Researcher: The target is a DUF4402 domain-containing protein from Alphaproteobacteria: MNKMFAGAIVLASFAAATSANAQSADAGAGAKIIAPLEISNVTDLYFGTIAPSTSVADNVVVLADGSRKCGPALTCLTADHTAAAFAVTGEADAFYTISLPKEIKIVNENGIEMRVADFNGSKASGQLLSGEDSFTVGGTLDVGVRQEAGKYAGSFTVAVEYQ

The starting binder is a nanobody, numbered sequentially rather than by an antibody scheme: QVQLQESGGGLVQAGGSLRLSCAASGSISRFNVMGWYRQAPGKEREFVAGILPGGLTLYADSVKGRFTISRDNDTVYLQMNSLKPEDTAVYYCAAAVRLNRYSPEDIAYWGQGTQVTVSS

Where does it sit?

Modeller: Across the target strands carrying Val42, Ala87 and Ser134, and the loops beside them. CDR1 packs on target Val42, CDR2 lies along Glu132 to Thr136, and CDR3 follows Asn41 to Asp44. All structures and outcomes here are computed, not measured. Each round mutates the parent, the best design so far.

Researcher: Round 1 is Asn32Ile with Leu52Phe. Both original residues pack on target Val42, Asn32 also on Ala87 and Leu52 on Ser134. True or false: the pair weakens predicted binding.

Modeller: True, greatly. No reliable pose emerges. Phenylalanine may crowd the target surface, but either mutation could be responsible.

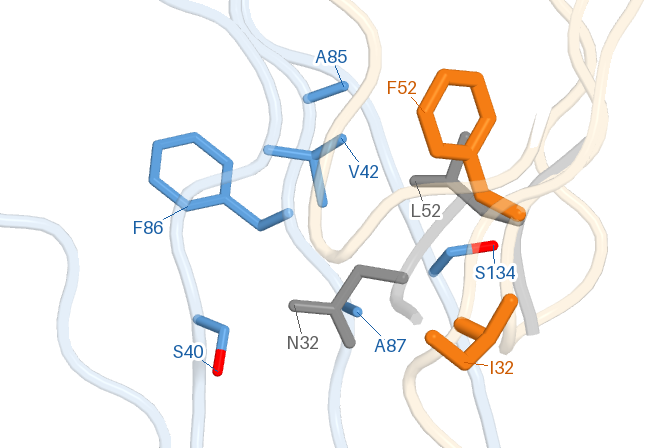
Asn32Ile and Leu52Phe overlaid on the parent's pose near target Val42, Ala87 and Ser134, with old side chains gray, new ones orange and target residues blue. Throughout, dashed lines are the polar contacts of just the one model drawn; the text counts only contacts that most of the models share.

Researcher: Round 2 is Pro53Glu with Gly54Leu. Pro53 packs on target Glu132 and its backbone hydrogen-bonds to Ser134, while Gly54 grazes that stretch. Can this variant out-bind the parent?

Modeller: No, it is predicted to fall far short, with no dependable placement. Glutamate near the acidic target Glu132 and Asp133 could be repelled, and leucine may not fit where glycine does.

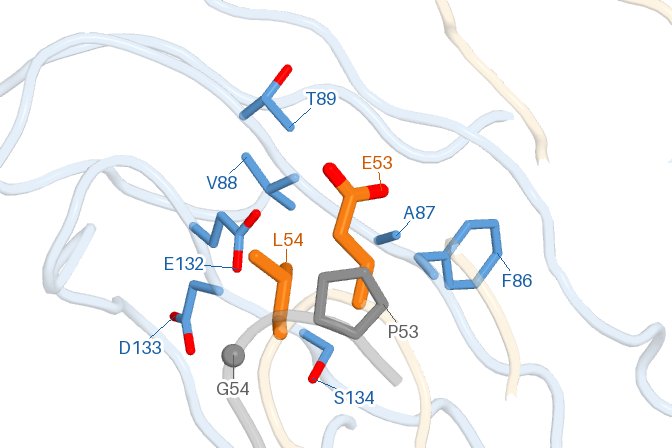
Pro53Glu and Gly54Leu overlaid on the parent's pose near target Glu132, Asp133 and Ser134.

Researcher: Round 3 is Leu56Phe with Leu58Pro. Leu56 packs along target Ser134 to Thr136, its backbone bonding to Ser134. Leu58 makes no lasting contact. Is binding predicted to strengthen?

Modeller: No, it appears weaker. Phe56 keeps only the packing on target Thr136, and Pro58 stays unengaged, though binder Pro53 gains a backbone-to-backbone bond with Ser134. The ring may fit poorly, or proline may distort the binder's strand.

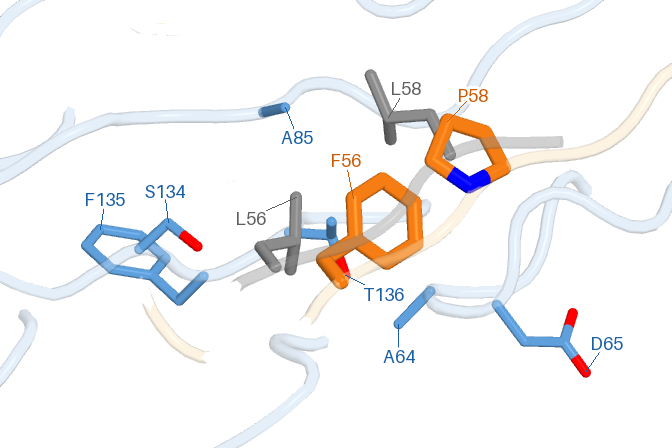
Leu56Phe and Leu58Pro with target Ser134, Phe135 and Thr136.

Researcher: Round 4 is Val97Thr with Tyr102Pro. Val97 brushes target Val42, and Tyr102 packs on Thr43 and Thr82. Does the variant at least match the parent?

Modeller: No, its computed binding is far lower. Neither new residue holds a contact. Binder Leu99 gains packing on target Val42, but Leu56 loses its bond to Ser134, so a reshaped CDR3 may disturb CDR2 as well.

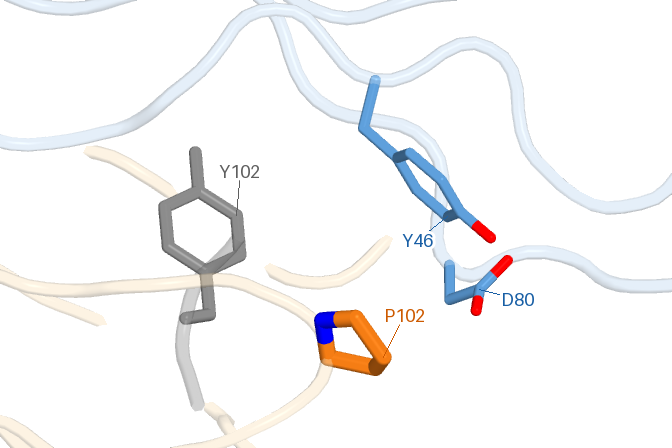
Tyr102Pro near target Tyr46 and Asp80, with the parent overlaid on the new pose.

Researcher: Round 5 is Pro53Ile with Arg101Pro. Pro53 lies against target Glu132, and Arg101 packs on and hydrogen-bonds to Tyr46. I only have budget for improvements. Does this qualify?

Modeller: It does; predicted binding rises, and this becomes the parent. Ile53 packs on target Ala87 and keeps the backbone bond to Ser134, while Pro101 packs on Thr82. Binder Gly54 gains a hydrogen bond to target Glu132, and Asn100 bonds to Asp44, though Tyr102 leaves Thr43. Better nonpolar packing and a stiffer CDR3 could each contribute.

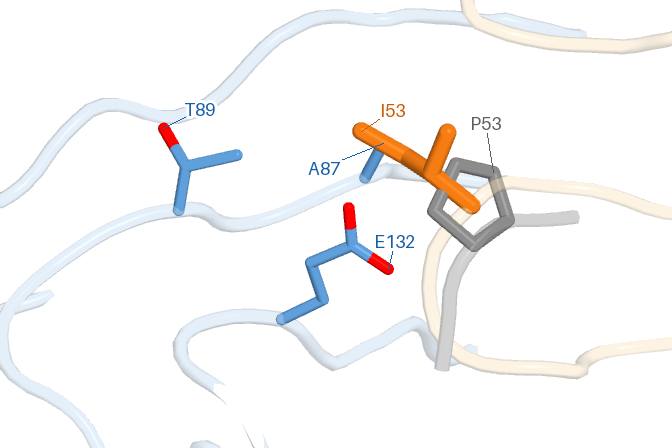
Pro53Ile with target Ala87, Thr89 and Glu132.

Researcher: Round 6 is Asn32Phe with Gly54Ala. Asn32 packs on target Val42, and Gly54's backbone bonds to Glu132. True or false: predicted binding weakens.

Modeller: True, sharply, and the model cannot place the binder with confidence. Even a methyl group may be too much at 54, though the ring at 32 is equally suspect.

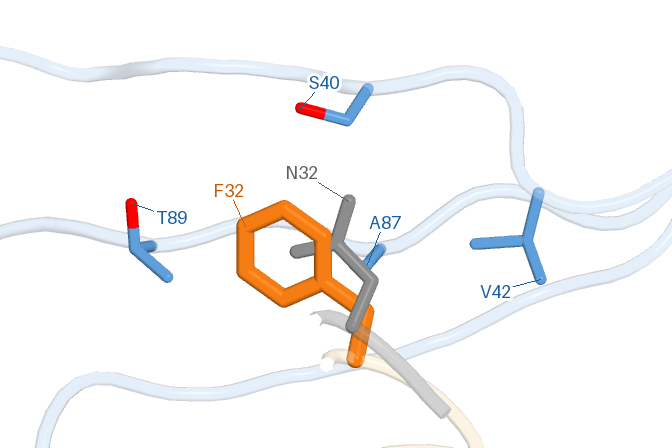
Asn32Phe with target Ser40, Val42 and Ala87.

Researcher: Round 7 changes the same residues, with the same contacts, through Asn32Lys and Gly54Pro. Can that beat the parent?

Modeller: No, it is expected to bind far more weakly. The pose shifts, Lys32 leaves target Val42, and Pro54 only skims Ser134. Binder Ile53 now packs on Ser134 but loses its bond there and its contact with Ala87. Lysine probably suits the nonpolar patch poorly, and proline lacks glycine's backbone NH.

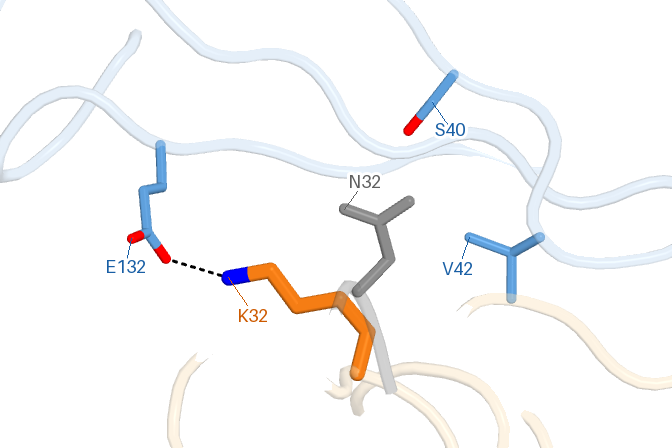
Asn32Lys with target Ser40, Val42 and Glu132.

Researcher: Round 8 is Leu52Trp with Val97Leu. Leu52 packs between target Val42 and Ser134, and Val97 lightly touches Asn41 and Val42. Is this predicted to bind more strongly?

Modeller: No, much more weakly. Trp52 keeps target Val42 and hydrogen-bonds to Thr43 but leaves Ser134, while Leu97 remains marginal. Binder Val33 loses Val42, and Gly54 its bond to Glu132. The added bulk may push neighbouring residues away.

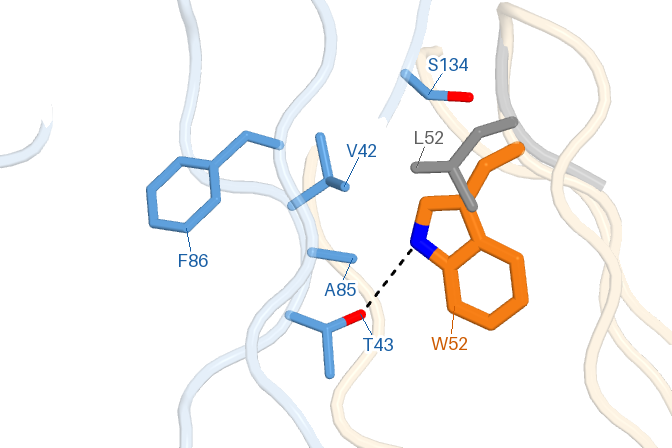
Leu52Trp with target Val42, Thr43 and Ser134.

Researcher: Round 9 is Asn32Leu with Tyr102Gly. Asn32 rests on target Val42, and Tyr102 packs on Asp80 and Thr82 and bonds to Ala79's backbone. Is it at least as good as the parent?

Modeller: Yes, it is predicted to surpass it, so both mutations carry forward. Leu32 packs on target Val42. Gly102 makes no stable contact, and binder Gly54 and Arg98 lose contacts with Glu132 and Val42 respectively. The contacts don't explain the gain, though leucine may suit a valine partner better, or glycine may relax CDR3.

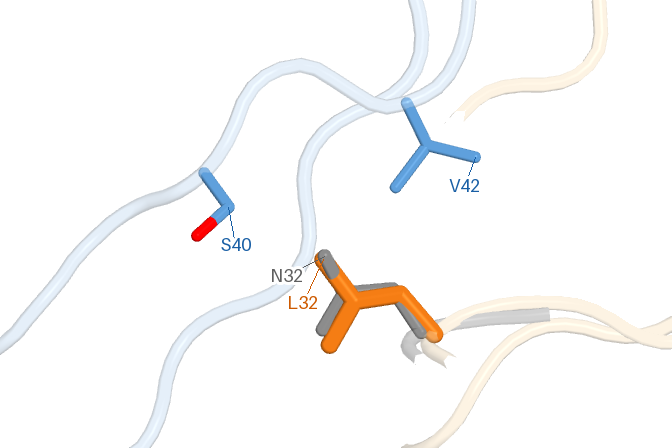
Asn32Leu with target Ser40 and Val42.

Researcher: Round 10 is Gly54Arg alone. Gly54 now just grazes target Glu132 to Ser134. Does it qualify as an improvement?

Modeller: It doesn't; predicted binding plunges, with no trustworthy pose, despite the acidic target residues nearby. Every variant replacing Gly54 fares badly, and this one isolates the position. The loop probably needs glycine's small size or backbone freedom.

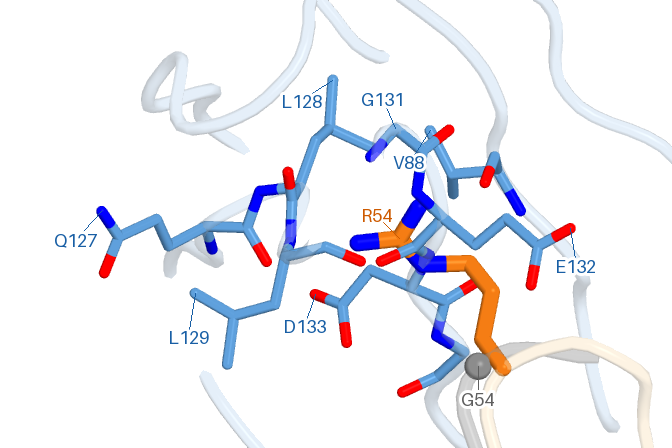
Gly54Arg overlaid on the parent's pose near target Glu132, Asp133 and Ser134.

Researcher: Round 11 is Leu58Lys. Leu58 makes only glancing contact with target Thr43. True or false: predicted binding weakens.

Modeller: True, by a lot. Lys58 merely brushes target Thr82. So small a change in contacts doesn't account for the loss.

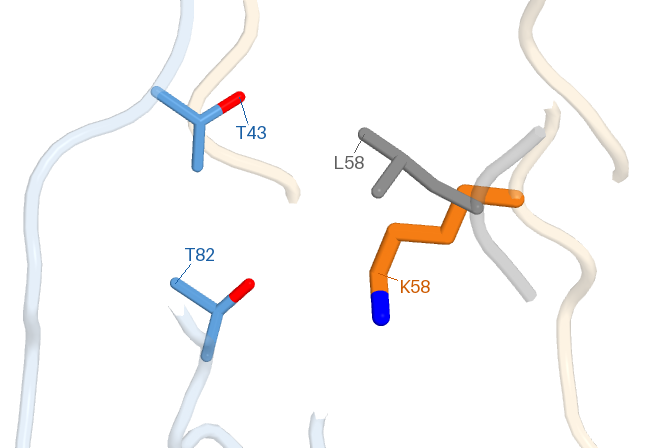
Leu58Lys with target Thr43 and Thr82.

Researcher: Round 12 is Leu56Val. Leu56 packs on target Thr136, with a backbone bond to Ser134. Can valine out-bind it?

Modeller: Yes, in the model it can, and this is the new parent. Val56 keeps that bond and packs along target Ser134, Phe135 and Thr136. The backbones of binder Gly54 and Gly55 now bond to Ser134 too. A shorter side chain seems to let CDR2 settle closer, which fits the poor showing of the Phe56 variant.

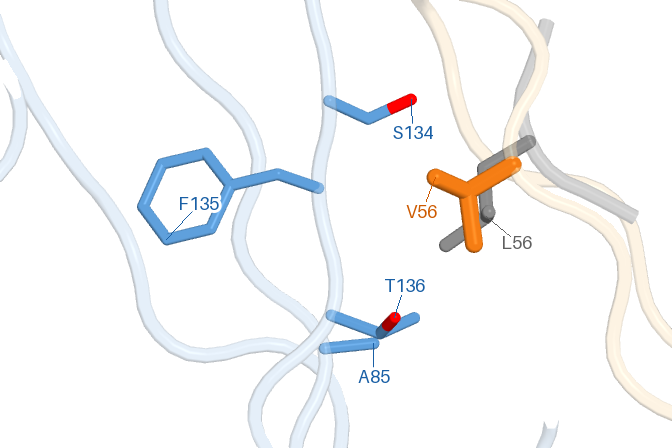
Leu56Val with target Ser134, Phe135 and Thr136.

Researcher: Round 13 is Leu52Lys with Pro101Tyr. Leu52 nestles among target Val42, Ala85, Phe86 and Ser134, and Pro101 packs on Thr82. Is stronger binding predicted?

Modeller: No, far weaker, and no convincing pose is found. Burying a charge in that largely nonpolar patch is probably costly, though losing the proline may matter too.

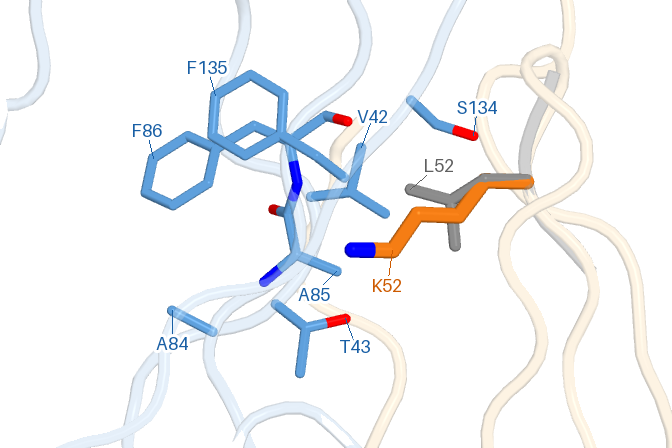
Leu52Lys overlaid on the parent's pose near target Val42, Ala85, Phe86 and Ser134.

Researcher: Round 14 is Leu52Val with Leu99Ile. Leu52 fills that same patch, and Leu99's backbone bonds to target Val42 and Thr43. Does this hold the parent's level?

Modeller: Yes, predicted binding is about equal, so the parent stays. Val52 keeps target Val42 and Ser134 but not Ala85 or Phe86, and Ile99 preserves the backbone bonds. Binder Arg98 regains Val42, while Asn100 loses a bond to Asp44. Both positions seem to tolerate a similar aliphatic residue.

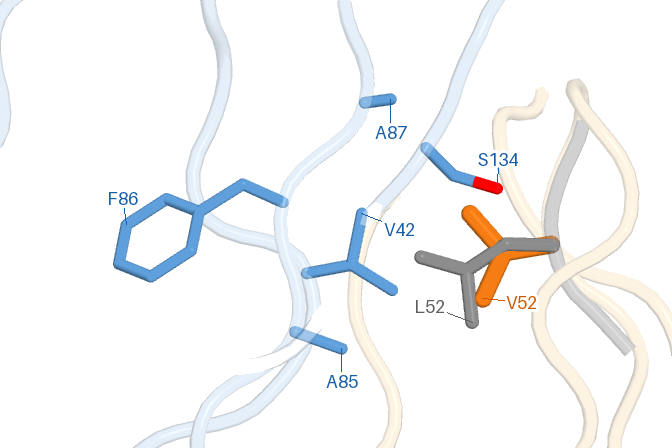
Leu52Val with target Val42, Ala85, Phe86 and Ser134.

Researcher: Round 15 is Leu99Thr with Pro101Ser. Leu99 makes those backbone bonds, and Pro101 sits on target Thr82. Does this earn a place in the budget?

Modeller: No, computed binding drops steeply. Thr99 bonds to the backbone of target Asn41 instead, and Ser101 only skims Asn41 to Thr43. Binder Arg30 gains a salt bridge with Glu132, but Leu32 loses Val42 and Ala87, and Arg98 its bond to Asn41's backbone. A more polar, flexible CDR3 may slip out of register.

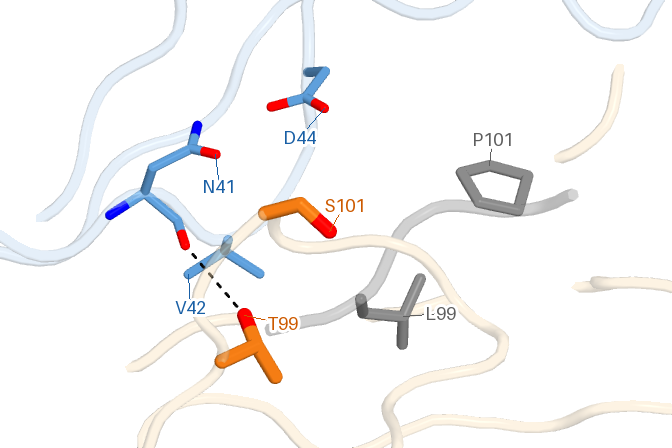
Leu99Thr and Pro101Ser near target Asn41, Val42 and Asp44, with the parent overlaid on the new pose.

Researcher: Round 16 is Leu58Lys on the current parent, where Leu58 packs on target Thr43. True or false: predicted binding weakens.

Modeller: True, though less severely than before. Lys58 hydrogen-bonds to target Thr82, but binder Pro101 loses its packing there and Asn100 a bond to Asp44. Both lysine variants approach Thr82, so lysine may be intruding on CDR3's space.

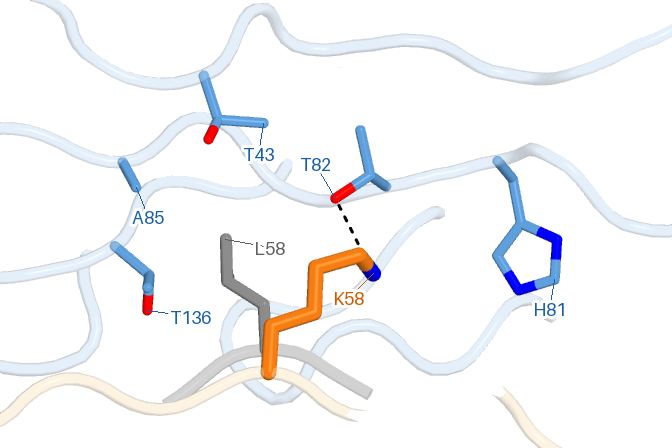
Leu58Lys with target Thr43, His81 and Thr82.

Researcher: Which design comes out best?

Modeller: The round 12 design, carrying Asn32Leu, Pro53Ile, Leu56Val, Arg101Pro and Tyr102Gly. It is predicted to bind far better than the start, with a confidently modelled interface: QVQLQESGGGLVQAGGSLRLSCAASGSISRFLVMGWYRQAPGKEREFVAGILIGGVTLYADSVKGRFTISRDNDTVYLQMNSLKPEDTAVYYCAAAVRLNPGSPEDIAYWGQGTQVTVSS

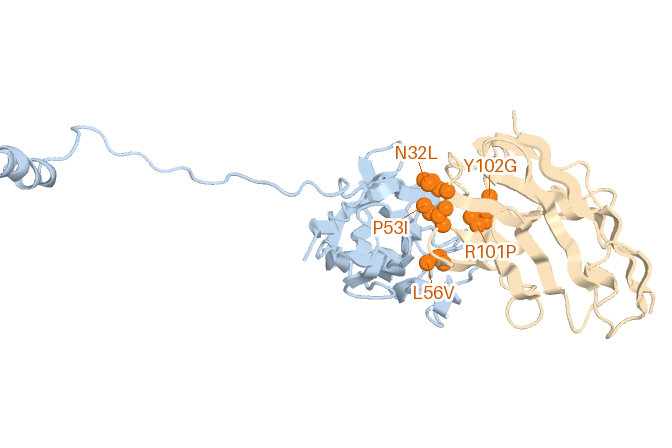
The final complex, with the target pale blue, the binder pale orange and side chains differing from the start as orange spheres.

Researcher: What does this target want from a binder?

Modeller: The predictions favor modest aliphatic side chains over target Val42 and Ala85 to Ala87, supplied by binder Leu32, Val33, Leu52 and Ile53. They favor a compact CDR2 whose backbone bonds to target Ser134, with glycine at 54 and valine at 56, and leucine at 58 beside target Thr43.

In CDR3, they favor Arg98 bonding to target Asn41 and forming a salt bridge with Asp44, leucine or isoleucine at 99 pairing backbones with Val42, Asn100 bonding to Asp44, and Pro101 on Thr82. The tyrosine at 102 appears dispensable.

The clearest things to avoid are replacing binder Gly54 and putting lysine at 58. Aromatic rings at 32, 52 or 56 and lysine at 32 or 52 also look unfavorable, though each appears only alongside another mutation.